The target is a bacterial acetyltransferase.

Target sequence: MSAGRKILTFVAGATAVGGFLVDWNRTHLFNPDWPPHARFHDAQTISIGALLGTAGLIALRQGERGTAPGALLPAFFWASMGTAFAFPGAEGLQSEFPDRVPRLGGVWIDERFAAAGMLGLGVLGYTLERRQG

Starting binder sequence: DLVDDDYLLAFYVTFDAISEPPGPLAYIPFVFDLIEIVDDDDDDDEFSAKFLEAARRFYAHRDSLAAQ

Predicted complex (target, then binder):
Amino acid sequence: MSAGRKILTFVAGATAVGGFLVDWNRTHLFNPDWPPHARFHDAQTISIGALLGTAGLIALRQGERGTAPGALLPAFFWASMGTAFAFPGAEGLQSEFPDRVPRLGGVWIDERFAAAGMLGLGVLGYTLERRQG
Amino acid sequence: DLVDDDYLLAFYVTFDAISEPPGPLAYIPFVFDLIEIVDDDDDDDEFSAKFLEAARRFYAHRDSLAAQ
């Protein structure tokens, strides 16, 4: 497996399981302070990640035809995480759990950095894979 | 050829995994199985056979968890 394909496979797999690993706990899905409808939307977030990540993995198996959708499907999840901050009142995890989020030089290392990191890996993986074709 | 049996199977497993407790607990190992299968140098028929087997393991695991 090429380096580009390895990176894209990692991104797709991380997208598929990431919501369960990060949100399947008391800071998110099982947060006793969340009203039921907020919990519903977090469950939807977990579900979208699972669907996009798994479809991305299958796309990557489809050869050259699948490279673009294999990169793009997981990227929709991380892009949506990034764009959530553009909505009024949306704040990162530090708004509820500041002791769970690193702070460097007055900057909260919150979900926007996970989004940027995963989008960056997707671009790198796609670019490396395209150089081989 | 835009939609094939592997995509349909992936959507069915994913949908079933998130539709019922304890599906998510069986889903995570299934994704790790799939990552390994995607990494293999198999032809398409071999991949589809391994993927179908991984799906069968997911359903067996989910059903075992539900029996607890």

Every structure and every effect on binding described here is a computational prediction, not a measurement.

The first variant, Y7L in helix 1 of the binder, leaves predicted affinity about where it was. Neither the starting design nor the variant can be placed on the target with confidence, so there are no reliable contacts by which to compare the aromatic ring with the smaller leucine. The starting design remains the running best.

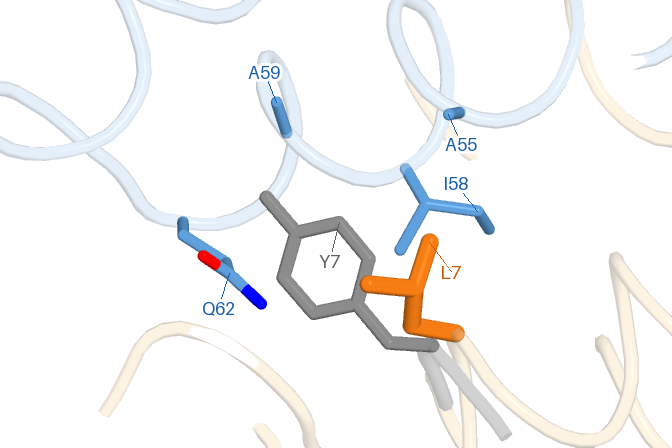
Binder mutation Y7L near target A55, I58, A59 and Q62, with the old side chain in gray, the new one in orange and target residues in blue. These views use one predicted model apiece and draw its polar contacts as dashes; the text goes by what most predictions agree on, which may be fewer bonds.

Y27R+D44E is predicted to impair binding. It puts a positive charge in place of an aromatic ring in helix 2 and lengthens an acidic side chain in helix 3. The binding mode is still uncertain, so contacts cannot explain the loss, and neither mutation can be singled out. Both are dropped.

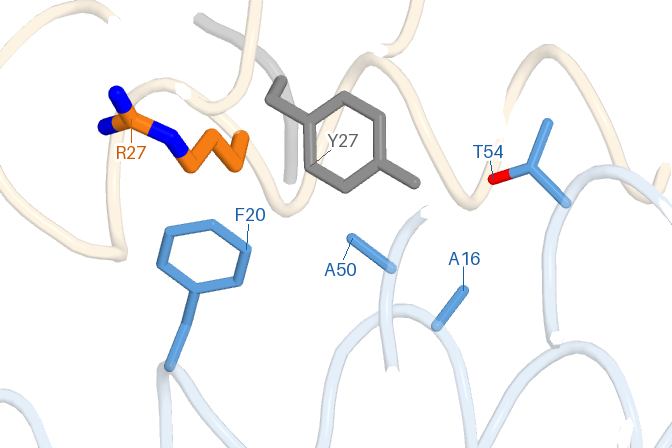
Binder mutation Y27R with target A16, F20, A50 and T54.

With V38L, in helix 2, predicted affinity increases. The binder now has a well-defined position on the target, with L38 resting against target L57 and R61. Leucine reaches one carbon further than valine and is more at home in a helix, and either property could help seat helix 2 on this surface. The variant becomes the running best.

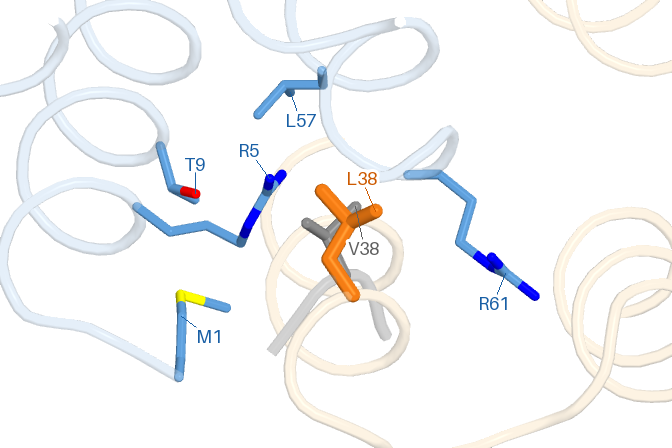
Binder mutation V38L with target M1, R5, T9, L57 and R61.

A10L, in helix 1, is expected to hurt binding badly. The binder's alanine only grazes target T54 and I58, and with leucine there the complex is no longer reliably placed. A light contact need not mean there is room to fill: the larger side chain probably holds helix 1 away from the target. A10 stays.

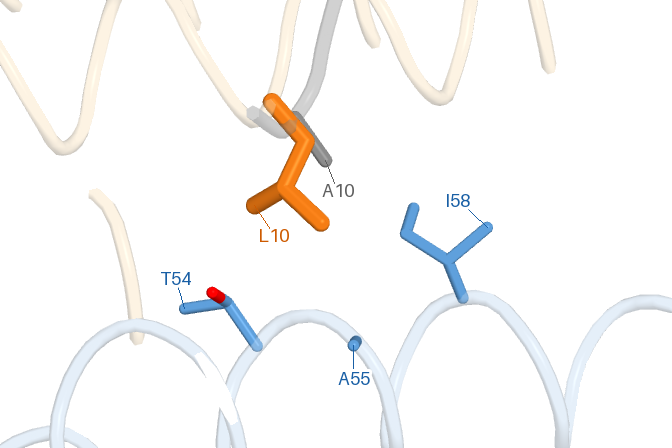
Binder mutation A10L beside target T54, A55 and I58.

Y27F+D42V is predicted to improve binding. Binder Y27 lies against target F20 and A50 and hydrogen-bonds to T54 and the A50 backbone. F27 gives up those bonds, keeps the nonpolar contacts and also reaches target A16. In a binder loop, D42 has a backbone hydrogen bond to target R61, whereas V42 makes no lasting contact. A plain ring may suit the largely hydrophobic patch better, although the two mutations are not tested apart. Both join the running best.

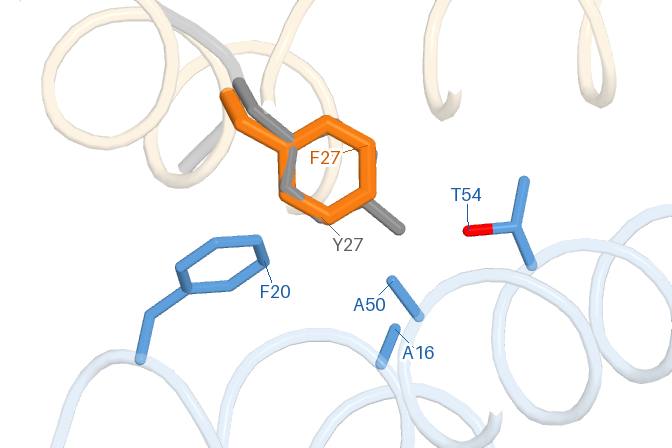
Binder mutation Y27F among target A16, F20, A50 and T54.

Predicted affinity decreases sharply with F47Q, in helix 3. Binder F47 leans on target I58 and R61, while the glutamine variant has no dependable binding mode. A flexible polar amide is probably a poor substitute for a ring that can cover both the isoleucine and the aliphatic stem of the arginine. F47 is retained.

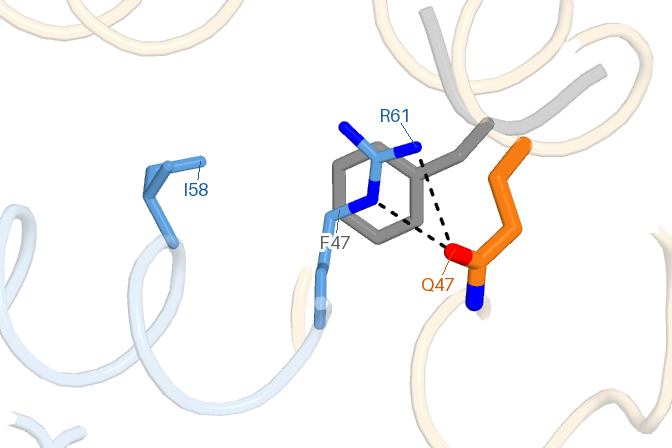
Binder mutation F47Q next to target I58 and R61.

The D6N variant is expected to be a weaker binder. D6, in binder helix 1, touches target I58 and forms a salt bridge with R61. Asparagine has nearly the same shape and still touches I58, but has no charge to pair with the arginine, which is the likely cost. Elsewhere, binder V42 gains a backbone hydrogen bond to target R61, and binder F47 loses contact with I58. The aspartate is kept.

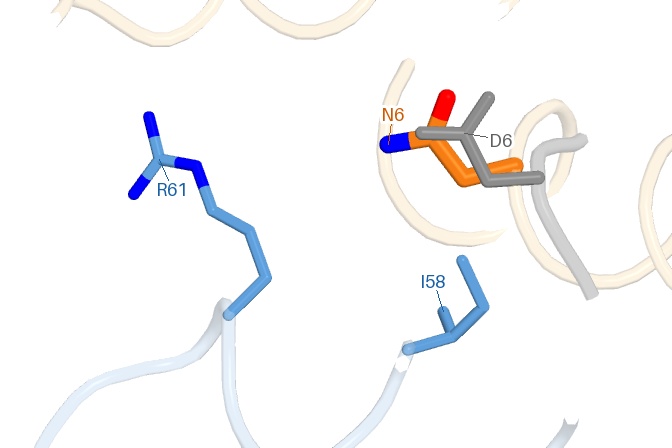
Binder mutation D6N with target I58 and R61.

F47Y is predicted to impair binding. The tyrosine still meets target R61 but no longer I58, and binder L34 also comes away from I58. A new backbone hydrogen bond from binder V42 to target R61 apparently does not compensate. The added hydroxyl may shift the ring out of its nonpolar surroundings, consistent with the larger predicted loss for glutamine. The running best is unchanged.

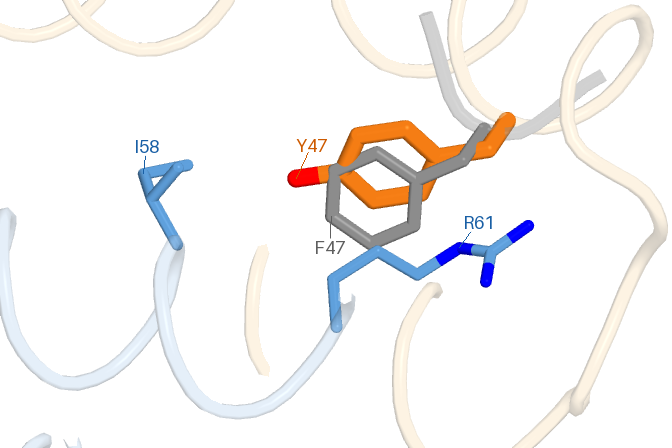
Binder mutation F47Y beside target I58 and R61.

V3A+F27L is expected to be a much weaker binder. In a binder loop, V3 contacts target R61 and Q62, whereas A3 only brushes Q62. Binder L27 holds on to target F20 but loses A16 and A50. Hydrogen bonds appear from binder T14 to target T54 and from the binder V42 backbone to target R61, while binder F47 leaves target I58. Both mutations remove nonpolar surface, so either or both could be responsible. Neither is carried forward.

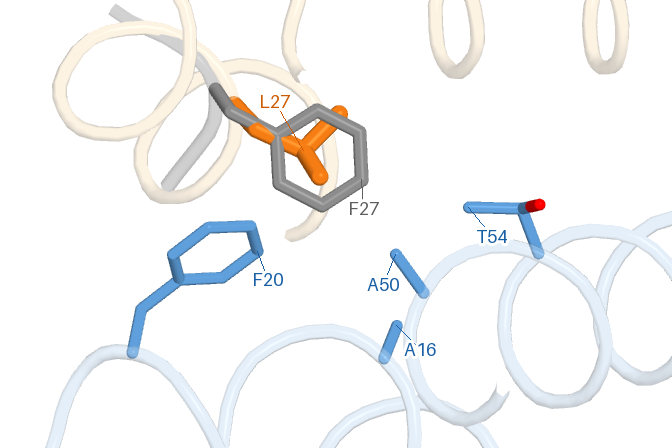
Binder mutation F27L with target A16, F20, A50 and T54.

With V3L, predicted affinity decreases. Leucine keeps the contact with target Q62 but loses the one valine makes with R61. A longer side chain evidently does not guarantee more contact, and the compact, branched valine may simply fit better beside the arginine. V3 remains.

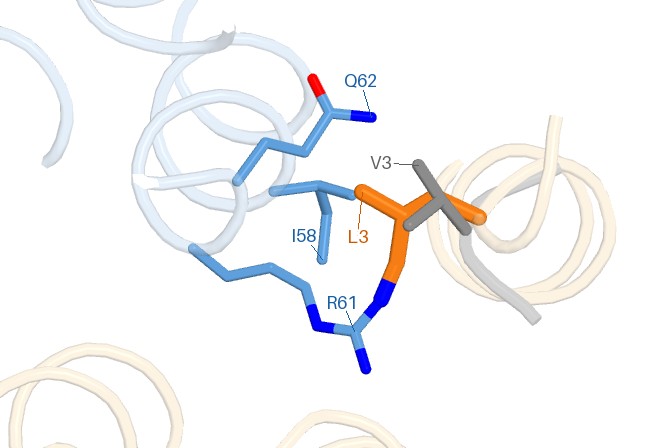
Binder mutation V3L near target I58, R61 and Q62.

L34I, in helix 2, is expected to help. Binder L34 sits against target L57 and I58, while I34 touches only L57, and binder D6 also loses its contact with I58. These losses do not explain the gain, though the different branching might let the helices settle together more comfortably. I34 enters the running best.

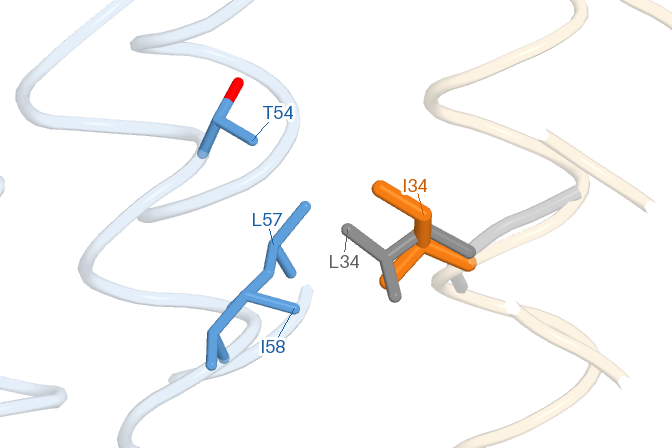
Binder mutation L34I with target T54, L57 and I58.

T14S, in helix 1, is predicted to impair binding severely. Binder T14 nestles against target A50 and L51. Serine, which lacks the threonine methyl group, keeps L51 and gains a hydrogen bond to target T54, but no longer reaches A50. This suggests that nonpolar bulk is worth more here than an added hydrogen bond. The mutation is discarded.

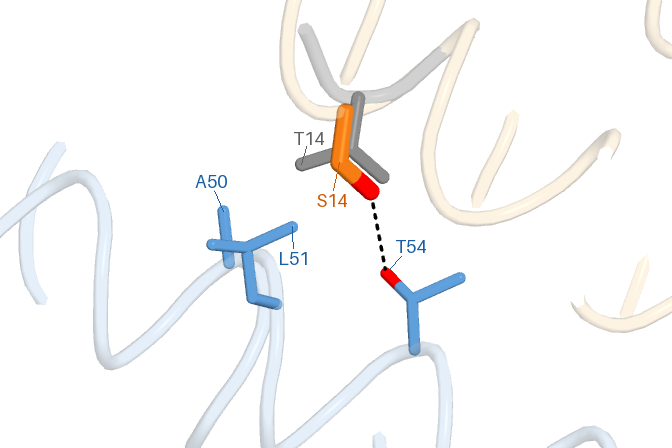
Binder mutation T14S beside target A50, L51 and T54.

I18V makes no appreciable difference to predicted affinity. This helix 1 position contacts target S47 as isoleucine and target F20 as valine, so the shorter side chain appears to trade one contact for another of similar value. The running best keeps I18.

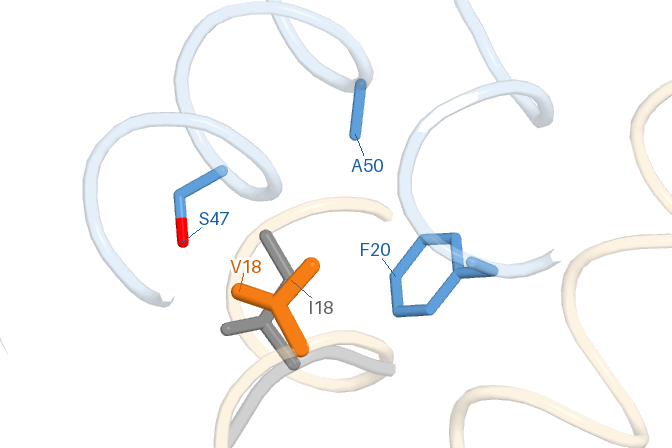
Binder mutation I18V with target F20, S47 and A50.

V31F, in helix 2, brings a large decrease in predicted affinity. Binder V31 fits against target A16 and V17, and with phenylalanine the placement of the binder becomes uncertain. The helices probably approach too closely here to admit an aromatic ring, much as position 10 seems to lack room for leucine. The valine stays.

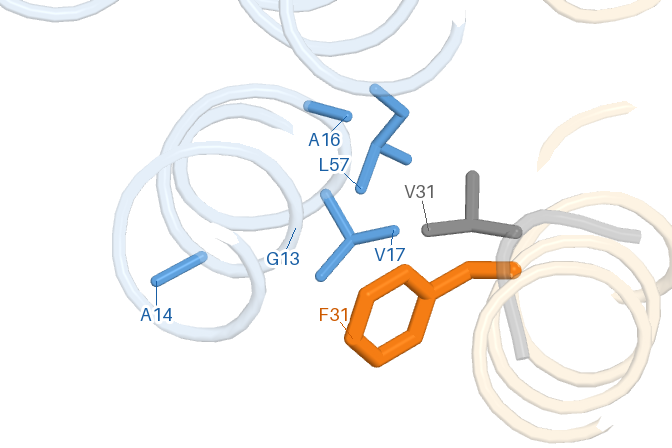
Binder mutation V31F among target G13, A14, A16, V17 and L57.

T14I+I18V is expected to be a stronger binder. Binder I14 keeps the contacts with target A50 and L51 and extends to T54, while V18 again exchanges target S47 for F20. The gain comes despite lost contacts along helix 1, between binder Y7, A10 and F11 and target A59, I58 and L51, respectively. Because I18V alone is neutral on the same background, T14I is the likely source, although the two may cooperate. Serine, threonine and isoleucine together suggest that position 14 rewards hydrophobic volume. This variant becomes the running best.

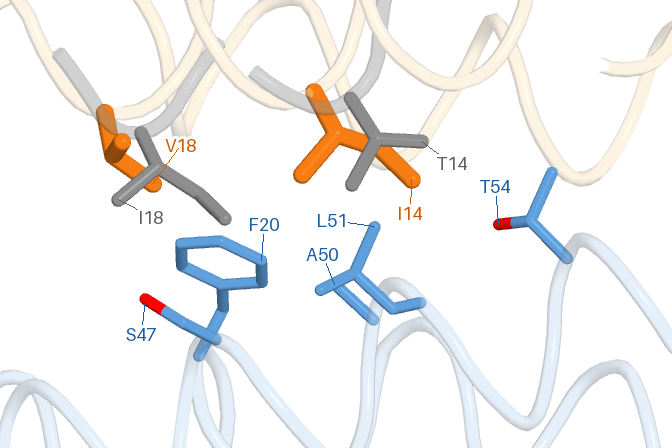
Binder mutations T14I+I18V with target F20, S47, A50, L51 and T54.

F51H, in helix 3, is expected to hurt considerably. Binder F51 covers target I58, and the histidine variant yields no trustworthy arrangement of the complex. Histidine is also a flat ring, but it is smaller and far more polar, so this spot probably needs the hydrophobic face of phenylalanine. F51 is retained.

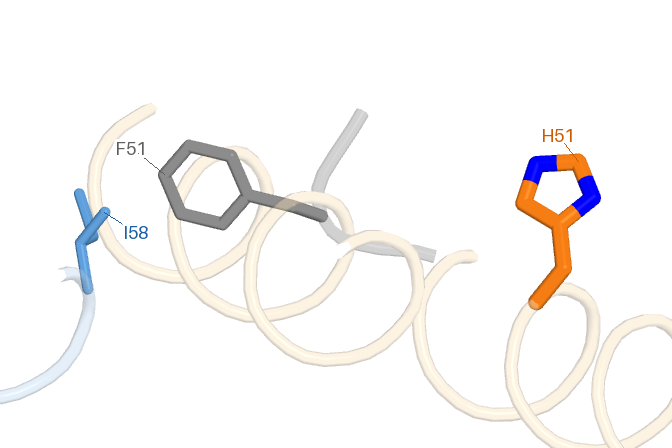
Binder mutation F51H next to target I58, with the variant laid onto the earlier design's pose.

F27L, this time alone, is predicted to impair binding greatly. In the running best, binder F27 spans target F20 and A50, whereas leucine reaches only F20. Binder D44 gains a contact with target R61 and binder S48 a hydrogen bond to it, without making up the difference. The broad ring seems necessary to bridge the two target helices, and its removal may also account for much of the predicted loss with V3A+F27L. The phenylalanine stays.

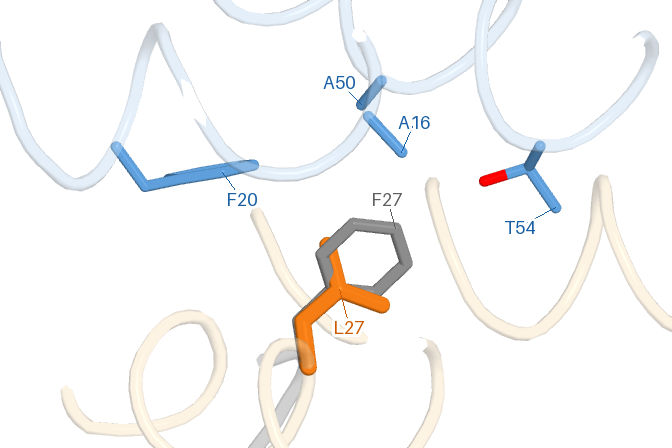
Binder mutation F27L beside target A16, F20, A50 and T54.

With V3T+E20T, predicted affinity decreases steeply. Neither of these binder loop residues holds a stable target contact in the running best. T3 forms hydrogen bonds to target R61 and Q62, while T20 remains without a partner. Binder D6 regains target I58, binder D44 meets R61 through packing and a backbone hydrogen bond, and binder Y7 loses its hydrogen bond to the target A59 backbone. The contacts offer no clear reason for so large a loss, and the two mutations cannot be separated. Both are dropped.

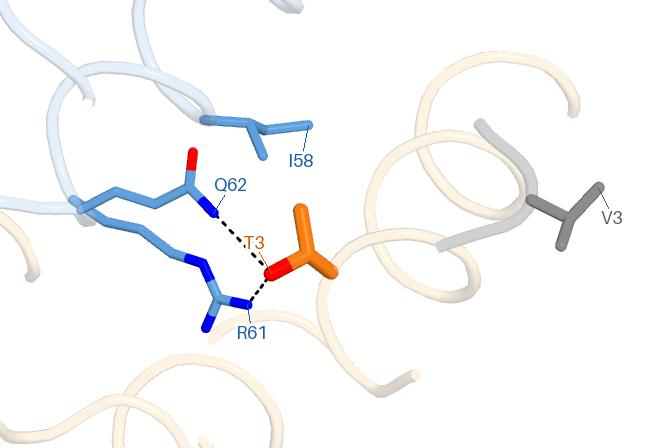
Binder mutation V3T with target I58, R61 and Q62, with the old binder laid onto the new pose.

The best design overall carries T14I+I18V+Y27F+L34I+V38L+D42V. It is expected to be a much stronger binder than the starting design, and its interface is predicted with confidence.

Final binder sequence: DLVDDDYLLAFYVIFDAVSEPPGPLAFIPFVFDIIEILDDDVDDDEFSAKFLEAARRFYAHRDSLAAQ

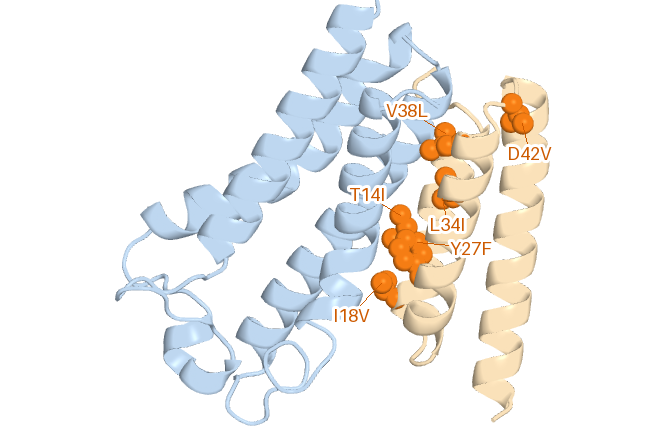
The whole final complex, with the target in pale blue, the binder in pale orange and side chains that differ from the start as orange spheres.

For this target, the predictions favor a mostly hydrophobic helical face with closely matched side-chain sizes. Binder helix 2 carries much of it: phenylalanine at 27 across target F20 and A50, a compact valine at 31 against A16 and V17, isoleucine at 34 on L57, and leucine at 38 against L57, L60 and R61. Binder P24, I28, I35 and D39 extend this face in the model, but their preferences are untested.

On binder helix 1, the favored residues are isoleucine at 14, covering target A50, L51 and T54, a small alanine at 10, and aspartate at 6 for the salt bridge with target R61. Position 18 accepts isoleucine or valine. Binder Y7 lies on target A55 and I58 and hydrogen-bonds to the A59 backbone, though its importance is not established. On helix 3, the predictions favor phenylalanine at both 47 and 51, against target R61 and I58, respectively.

The predictions argue against bulky residues at binder positions 10 and 31, smaller ones at 14 and 27, more polar ones at 47 and 51, and removal of the charge at 6. No variant that replaces binder V3 is predicted to help. Extra hydrogen bonds are a poor guide on this surface, since several variants gain them while predicted affinity decreases.